The binder covered a surface of ribosomal silencing factor RsfS, from Verrucomicrobiota, where strands bearing aliphatic and acidic side chains met an exposed loop and a hydrophobic, partly helical patch. It was an antibody Fv, and its residues are numbered here sequentially along each chain.

Target sequence: MEPEELAKSCAQFASDKKAEGIVVLDMREISTFTDFFVICSGTSEPHLKAIAGEIESRLRVDHGVRPAAVDGFPASQWIVLDYMQVIVHVFHQERRDFYSLEDLWSDAPRLPLAL

Starting design: VH: QVQLQQSGPGLVKPSGTLSLTCAVSGAPIELLLNLSWVRQSPGRGLEWIGGIRIVKSTGYSPSLKSRVTMSVDQPKNQFSLHLTSVTAADTAVYYCARFLRKDDYWGQGTLVTVSS VL: DIQLTQSPSSLSVSVGDRVTITCRASQAIGDKLAWYQQKPGKAPKLLLYAASKLKSGVPSRFSGSGSGTDFTLTISSLQPEDFATYYCQHYYGYVFFGGGTKVEIK

Backbone model:
């Protein structure tokens, strides 16, 4: 999959599981480690698990795509799916506010999304 | 803003373990991606040893993979290198580094000598 | 693994000379190539990123070109502070450095 298509698919699958505040950051001009961040929020540990699970399952079933690494758990309020050219961040909203990841990477343009 | 400060011994005995630590200031280490260890020996130039993409996602140079580990200590905001079974060929200046597309960050460098 | 072959390994040149250094990747890497300058006793410094873009504060006499597998660093008119070793680096997947090019005074 092309990286932009992969990022948009992750955003759509998160939206299908009612993730909130879905943002795609275009990292291509500022990072050496990835092309896009996908950032979204859930409201509970089961919700975070459902969002991350949907993304993983749909990418595997529909495209044969698997993450290179997974970090975090629903209990940690922050799950990371590393697809190399796309990194997905699934936060509980309180953890998202605490870390302010978008502010850390504020130079990254946002990709327009049609969800 | 982000600063990398190295520590660790400069002398290691053959067959021992080289251990270095990089203290990160200016941001929580769990939010920084693409932290690396790089070394430079007189005959080989710059050599990437390995790095992390996220806290638990590490990649290593194929030539060193069997002997190298890296770890993050989040409470201490530290990134560490361990290289086992060292020989004289591992004598080098070791750097922790972070490579962004428009910027680079390097620790001060640590000369590690492998000698009996 | 994607190897970088850098040539030449050294250059003996004079102030004012045009310097050209090449870097070849064993597989296509798009524009995921950087150039670093290193002076003795110091950590390397980024000069160019994305094959051709200058880091802020780098003099315009430095330029880069190429994409895919073949890349070039050019110094249009060498200055005394440009005597150093130059490395290419790719970050396509893992990180790898070229073997370096030492630019020395003639």
């Amino acid at each position: 999959m092309e990286p932009e298509e992969l990022a948009k698919s992750c955003a759509q699958f998160a939206s299908d599981k009612k993730a909130e505040g879905i943002v795609v950051l275009d990292m291509r001009e500022i990072s050496t480690f990835t092309d896009f961040f996908v950032i979204c929020s859930g409201t509970s540990e089961p919700h975070l698990k459902a969002i991350a699970g949907e993304i993983e399952s749909r990418l595997r079933v529909d495209h044969g795509v698997r993450p290179a690494a997974v970090d975090g758990f629903p209990a940690s309020q922050w799950i990371v799916l590393d697809y190399m050219q796309v990194i997905v961040h699934v936060f509980h909203q309180e953890r998202r506010d605490f870390y302010s990841l978008e502010d850390l990477w504020s130079d990254a343009p946002r990709l327009p999304l049609a969800l | 803003q982000v600063q990398l400060q190295q520590s660790g011994p400069g002398l290691v005995k053959p067959s021992g373990t080289l251990s270095l630590t990089c203290a990160v200031s200016g941001a929580p280490i769990e939010l920084l991606l693409n932290l690396s260890w790089v070394r430079q020996s007189p005959g080989r130039g710059l050599e990437w040893i390995g790095g992390i993409r996220i806290v638990k996602s590490t990649g290593y140079s194929p030539s060193l993979k069997s002997r190298v580990t890296m770890s993050v200590d989040q409470p201490k905001n530290q990134f560490s290198l361990h290289l086992t079974s060292v020989t004289a060929a591992d004598t080098a200046v070791y750097y922790c580094a972070r490579f962004l597309r428009k910027d680079d960050y390097w620790g001060q460098g640590t000369l590690v000598t492998v000698s009996s | 693994d994607i190897q970088l072959t850098q040539s030449p390994s050294s250059l003996s040149v004079s102030v004012g000379d045009r310097v050209t250094i090449t870097c070849r990747a064993s597989q296509a890497i798009g524009d995921k190539l950087a150039w670093y300058q290193q002076k003795p006793g110091k950590a390397p410094k980024l000069l160019l990123y994305a094959a051709s873009k200058l880091k802020s504060g780098v003099p315009s006499r430095f330029s880069g070109s190429g994409s895919g597998t073949d890349f070039t660093l050019t110094i249009s008119s060498l200055q005394p502070e440009d005597f150093a070793t130059y490395y290419c680096q790719h970050y396509y997947g893992y990180v790898f450095f070229g073997g370096g090019t030492k630019v020395e005074i003639k």

No experiment stands behind these structures or binding outcomes; all are computed predictions.

## Step 1: heavy-chain p.Leu31Phe

The p.Leu31Phe variant was predicted to be a worse binder than the starting design. In CDR-H1, the leucine had rested against target Trp78, Tyr99 and Leu104. With phenylalanine, the complex could not be modelled reliably, so crowding of this patch by the larger ring is only a possible explanation.

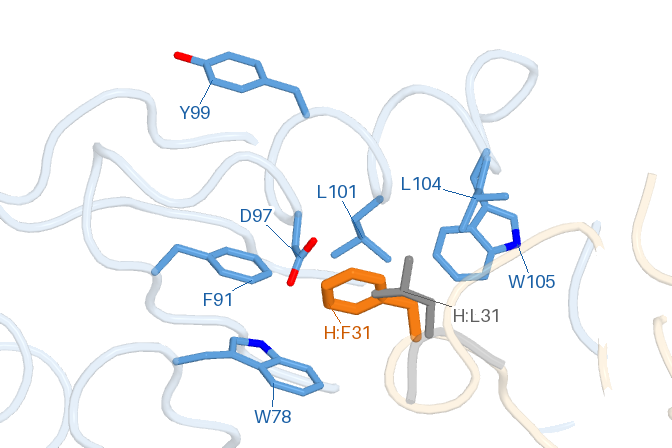
Heavy-chain p.Leu31Phe, with the old side chain in gray, the new one in orange and target residues including Trp78, Tyr99 and Leu104 in blue. These views use one predicted model apiece and draw its polar contacts as dashes; the text goes by what most predictions agree on, which may be fewer bonds.

## Step 2: heavy-chain p.Arg53Lys

In CDR-H2, p.Arg53Lys lowered the predicted affinity relative to the starting design. The arginine had formed a salt bridge with target Asp82, hydrogen-bonded to the backbone of target Phe33 and Met84, and lain against that methionine. The lysine variant gave no dependable structure. Positive charge alone was apparently insufficient without arginine's broad array of hydrogen-bond donors.

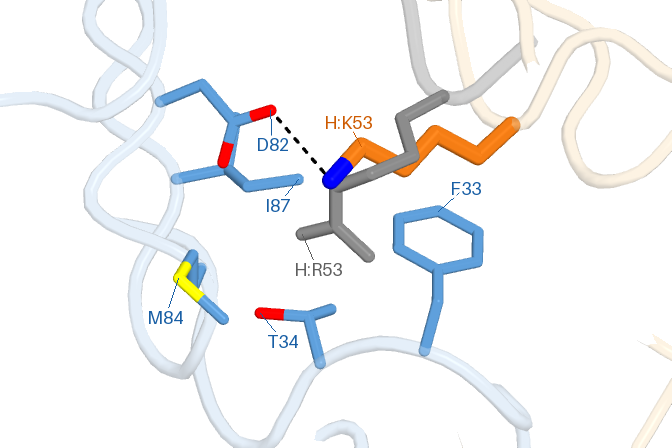
Heavy-chain p.Arg53Lys beside target Phe33, Asp82 and Met84.

## Step 3: heavy-chain p.Arg53Gln

The p.Arg53Gln replacement was expected to weaken binding compared with the starting design. Glutamine can donate hydrogen bonds, but it is shorter than arginine and has no charge to pair with target Asp82. That may explain the result, although the variant's placement was too uncertain to show contacts.

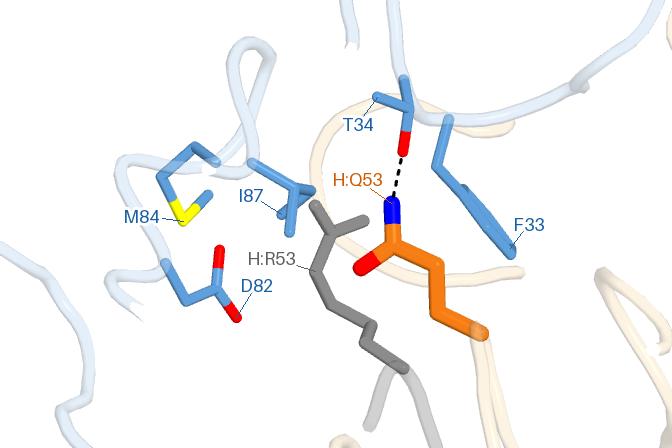
Heavy-chain p.Arg53Gln near target Phe33, Asp82 and Met84.

## Step 4: heavy-chain p.Arg53Met

With p.Arg53Met installed, the binder was computed to be inferior to the starting design, and no trustworthy binding geometry emerged. Methionine could mimic arginine's nonpolar stem beside target Met84, but not its salt bridge or its hydrogen bonds to the backbone, suggesting that the polar tip mattered.

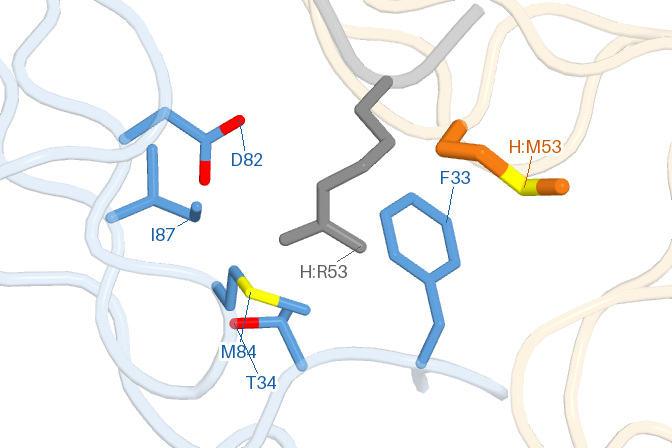
Heavy-chain p.Arg53Met with target Asp82, Met84 and Ile87.

## Step 5: heavy-chain p.Leu31Ala

The p.Leu31Ala variant came out far ahead of the starting design in predicted binding. Where leucine had pressed against target Trp78, Tyr99 and Leu104, alanine only grazed them, along with target Leu101 and Trp105. Elsewhere, heavy-chain Arg101 lost its hydrogen bond to the backbone of target Arg28, and light-chain Lys32 lost its salt bridge with target Asp35.

These losses do not explain the gain. Taken with the phenylalanine result, it suggests that the site had little room and even leucine was too bulky. The replacement was carried forward in the best design so far.

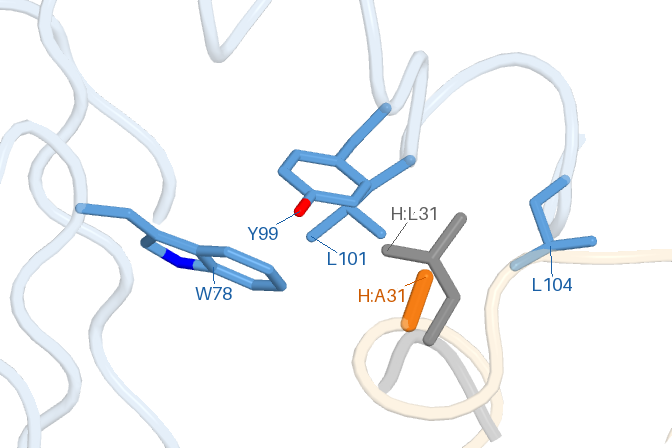
Heavy-chain p.Leu31Ala facing target Trp78, Tyr99, Leu101 and Leu104.

## Step 6: heavy-chain p.Phe99Leu

Modelled with the target, the p.Phe99Leu variant seemed a much weaker binder than the best design so far. This CDR-H3 position kept its backbone hydrogen bond to target Thr32. Heavy-chain Arg101 lost a salt bridge with target Glu29, while other heavy-chain residues gained contacts with target Asp71 and Trp105. The aromatic ring may have supported the loop's shape.

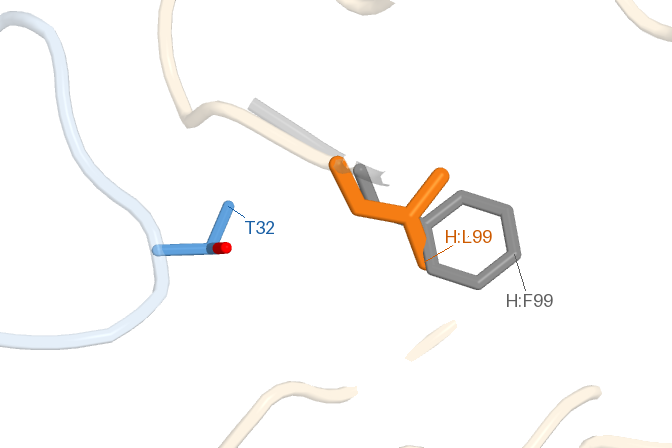
Heavy-chain p.Phe99Leu next to target Thr32.

## Step 7: heavy-chain p.Leu32Val

The p.Leu32Val variant was a worse predicted binder than the best design so far. This CDR-H1 leucine had brushed target Phe33 and Trp105, whereas the shorter valine skimmed only Trp105. Heavy-chain Arg101 meanwhile regained contacts with target Arg28 and Ser31, so the interface offered no clear explanation.

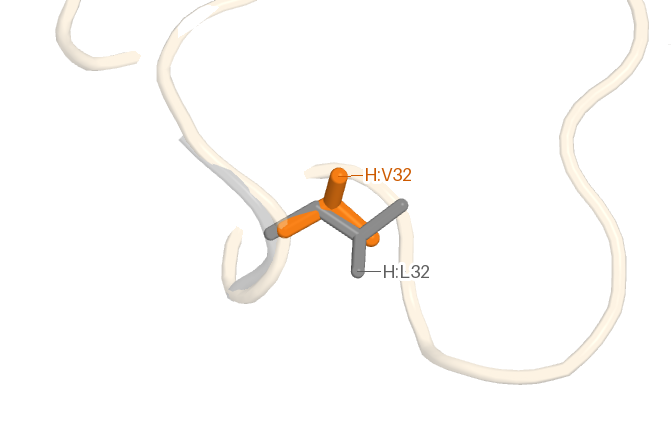
Heavy-chain p.Leu32Val, with no target residue near enough to be drawn.

## Step 8: heavy-chain p.Ile54Val

In CDR-H2, p.Ile54Val lowered computed affinity relative to the best design so far. Isoleucine had sat against Val80 on a target strand, but valine made only glancing contact with target Val80 and Ile87. Being one carbon smaller, it probably filled this hydrophobic site less well.

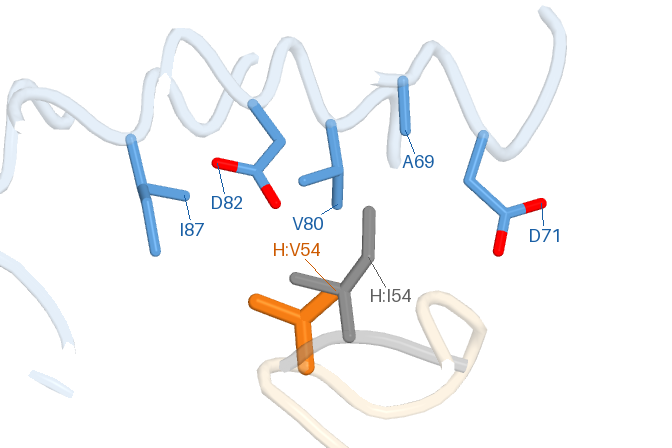
Heavy-chain p.Ile54Val among target Ala69, Val80 and Ile87.

## Step 9: heavy-chain p.Arg53Ser

The p.Arg53Ser replacement was expected to weaken binding greatly against the best design so far. The variant could not be placed on the target with confidence. A small, neutral serine presumably could not span target Asp82 and the backbone of target Phe33 and Met84 as arginine had.

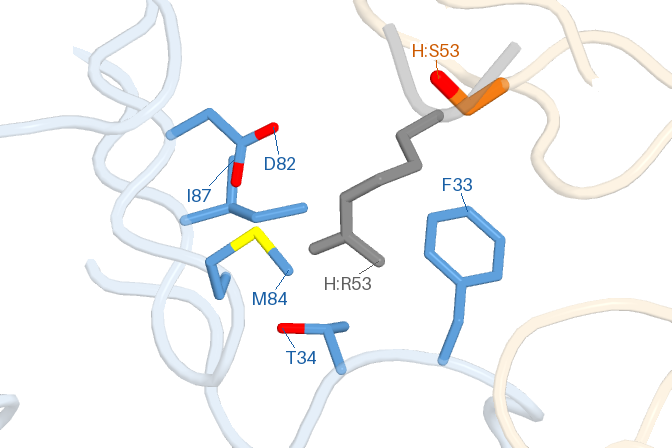
Heavy-chain p.Arg53Ser alongside target Phe33, Asp82 and Met84.

## Step 10: heavy-chain p.Lys56Gly

With p.Lys56Gly in CDR-H2, the binder was predicted to be far inferior to the best design so far. Lysine had lain against target Asp71, which glycine scarcely reached. New CDR-H3 contacts with target Arg28, Glu29 and Ser31 did not compensate. Removing a positive charge near an aspartate, and loosening the loop with glycine, may both have contributed.

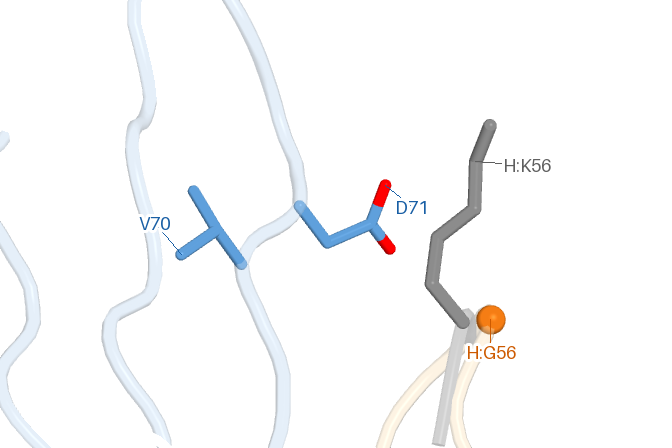
Heavy-chain p.Lys56Gly beside target Val70 and Asp71.

## Step 11: heavy-chain p.Asn34Met

The p.Asn34Met variant fell far behind the best design so far in modelled binding. The CDR-H1 asparagine had hydrogen-bonded to target Thr32 and leaned on target Phe33. Methionine kept only the Phe33 contact, although heavy-chain Arg98 now met target Trp105. A compact polar amide seemingly suited this spot better than a long nonpolar side chain.

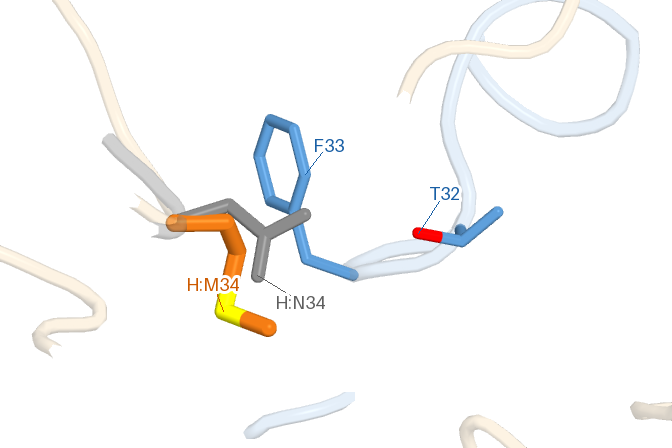
Heavy-chain p.Asn34Met with target Thr32 and Phe33.

## Step 12: heavy-chain p.Arg101Gly

In CDR-H3, p.Arg101Gly sharply lowered predicted affinity relative to the best design so far. Arginine had run along target Glu29 and Ile30, forming a salt bridge with the former and a backbone-to-backbone hydrogen bond with the latter. Glycine only brushed target Ile30, Ser31 and Thr32, while heavy-chain Lys102 came against target Ile30. The loss of even the backbone bond suggests that arginine helped hold the two loops together.

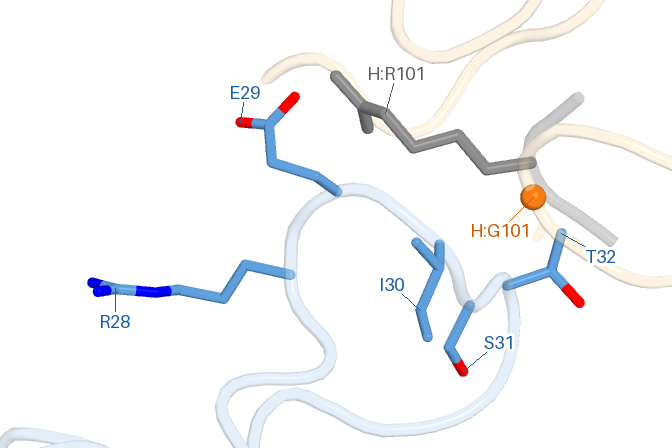
Heavy-chain p.Arg101Gly along target Arg28 to Thr32.

## Step 13: heavy-chain p.Leu100Tyr

The p.Leu100Tyr replacement was expected to bind much more weakly than the best design so far. Tyrosine kept this CDR-H3 leucine's contact with target Trp105, reached target Ile30 and hydrogen-bonded to target Asp107. Its neighbors also gained contacts, but heavy-chain Arg101 lost its salt bridge with target Glu29. The bulky ring may have altered how the loop sat.

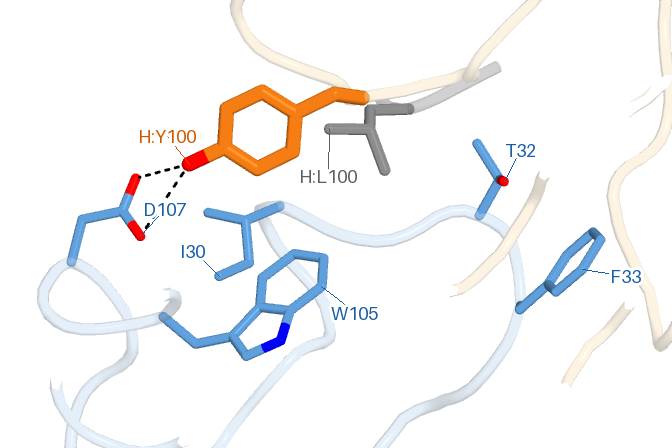
Heavy-chain p.Leu100Tyr near target Ile30, Trp105 and Asp107.

## Step 14: heavy-chain p.Val55Ala

With p.Val55Ala installed, the binder was computed to be superior to the best design so far. The CDR-H2 valine had hardly met target Asp71, whereas alanine nestled against target Ala69, Val70 and Val80. Heavy-chain Ile54 gained contact with target Ile87, and heavy-chain Arg101 recovered its contacts with target Arg28 and Ser31.

In exchange, heavy-chain Leu33 left target Phe33 and Phe37, and heavy-chain Asn34 lost its hydrogen bond to target Thr32. The smaller side chain plausibly let CDR-H2 settle closer to the strands. This replacement joined p.Leu31Ala in the best design so far.

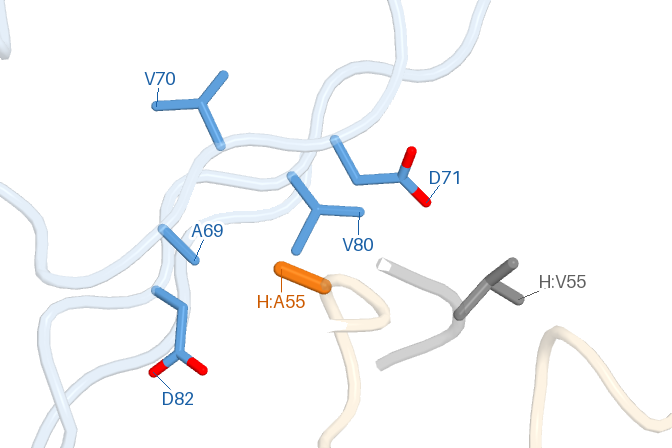
Heavy-chain p.Val55Ala by target Ala69, Val70 and Val80, with the old binder laid onto the new pose.

## Step 15: light-chain p.Tyr91Asp

The p.Tyr91Asp variant came out far behind the best design so far in predicted binding. In CDR-L3, aspartate preserved tyrosine's contact with target Thr32 and added a hydrogen bond to it. Heavy-chain Leu33 returned to target Phe33 and Phe37, but heavy-chain Lys56 lost a salt bridge with target Asp71. Stripping water from a carboxylate may have cost more than the new bond repaid.

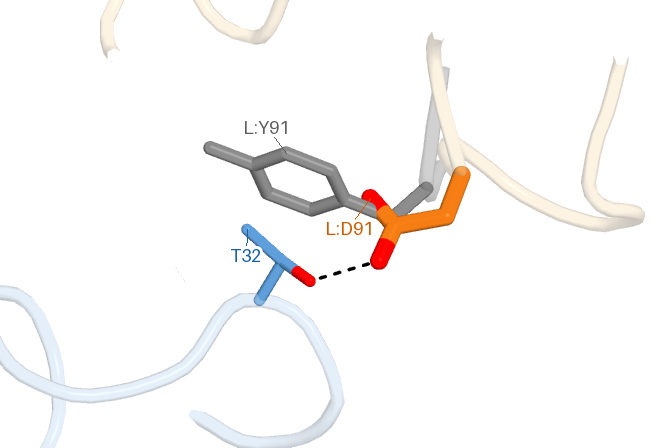
Light-chain p.Tyr91Asp next to target Thr32.

## Step 16: heavy-chain p.Phe99Thr

As modelled, the p.Phe99Thr variant seemed a much weaker binder than the best design so far. No reliable complex showed whether the backbone hydrogen bond to target Thr32 survived. As with leucine here, losing the ring may have deprived CDR-H3 of support.

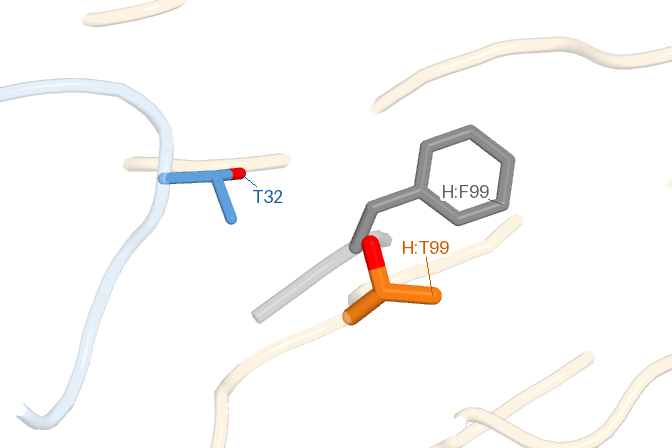
Heavy-chain p.Phe99Thr beside target Thr32.

## Step 17: heavy-chain p.Ile54Val

Retried alongside heavy-chain Ala55, p.Ile54Val gave a far worse predicted binder than the best design so far. Isoleucine now rested on target Ile87 and His89, while valine met target Val80, Asp82 and Ile87. Heavy-chain Leu33 and Asn34 recovered their earlier contacts, but heavy-chain Leu32 parted from target Leu104. Isoleucine's extra reach appeared useful in both settings.

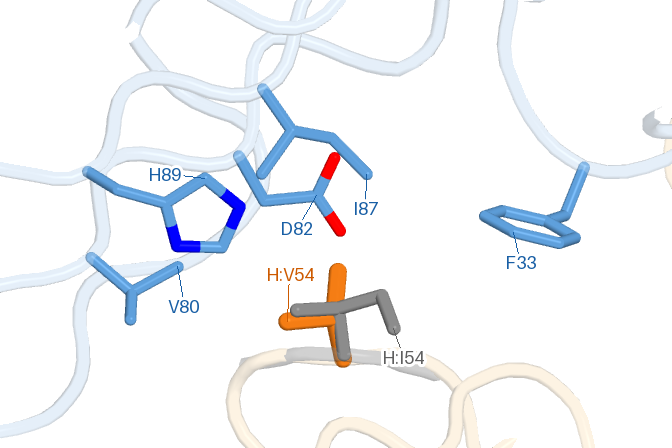
Heavy-chain p.Ile54Val among target Val80, Asp82, Ile87 and His89.

## Step 18: heavy-chain p.Leu100Phe

The p.Leu100Phe replacement greatly lowered computed affinity relative to the best design so far. Phenylalanine retained leucine's contact with target Trp105 and added target Ser31 and Phe33, while light-chain Tyr49 and Lys53 gained contacts with target Glu29. These gains do not explain the drop, but together with the tyrosine result it suggests that an aromatic ring fitted poorly here.

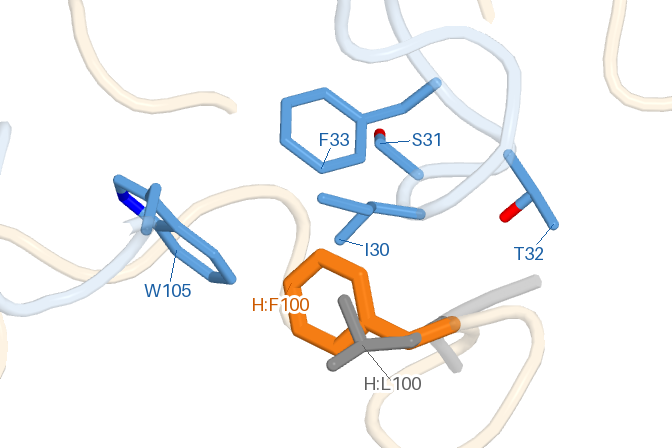
Heavy-chain p.Leu100Phe near target Ser31, Phe33 and Trp105.

## The resulting design and its interface

The best design overall carried heavy-chain p.Leu31Ala and p.Val55Ala. It was predicted to bind far better than the start, with a confidently modelled interface.

Final design: VH: QVQLQQSGPGLVKPSGTLSLTCAVSGAPIEALLNLSWVRQSPGRGLEWIGGIRIAKSTGYSPSLKSRVTMSVDQPKNQFSLHLTSVTAADTAVYYCARFLRKDDYWGQGTLVTVSS VL: DIQLTQSPSSLSVSVGDRVTITCRASQAIGDKLAWYQQKPGKAPKLLLYAASKLKSGVPSRFSGSGSGTDFTLTISSLQPEDFATYYCQHYYGYVFFGGGTKVEIK

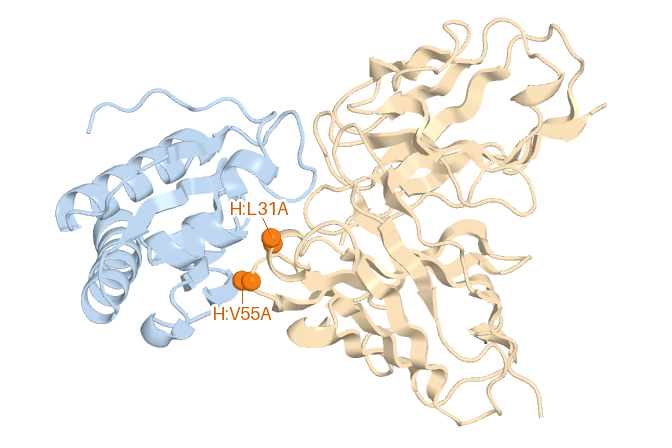
The whole final complex, with the target in pale blue, the binder in pale orange and side chains that differ from the start as orange spheres.

Over the target's strands, the predictions favored heavy-chain Arg53 linking target Asp82 to nearby backbone, heavy-chain Lys56 pairing with target Asp71, and the full length of heavy-chain Ile54 against target Ile87 and His89. Along the target loop from Arg28 to Phe33, they favored heavy-chain Arg101, a compact polar heavy-chain Asn34, and the aromatic heavy-chain Phe99 and light-chain Tyr91. Heavy-chain Leu32 and Leu100 suited target Leu104 and Trp105, respectively. Light-chain Lys32 and Lys53 formed salt bridges with target Asp35 and Glu29, and heavy-chain Glu30 hydrogen-bonded to target Tyr99, though these positions were never varied.

Predicted binding improved with alanine at heavy-chain positions 31 and 55, where less bulk seemed to allow a better fit. The predictions disfavored aromatic rings at heavy-chain positions 31 and 100, aspartate at light-chain position 91, and every replacement tried for the heavy chain's interface arginines and lysine. Added contacts alone were a poor guide to what they favored.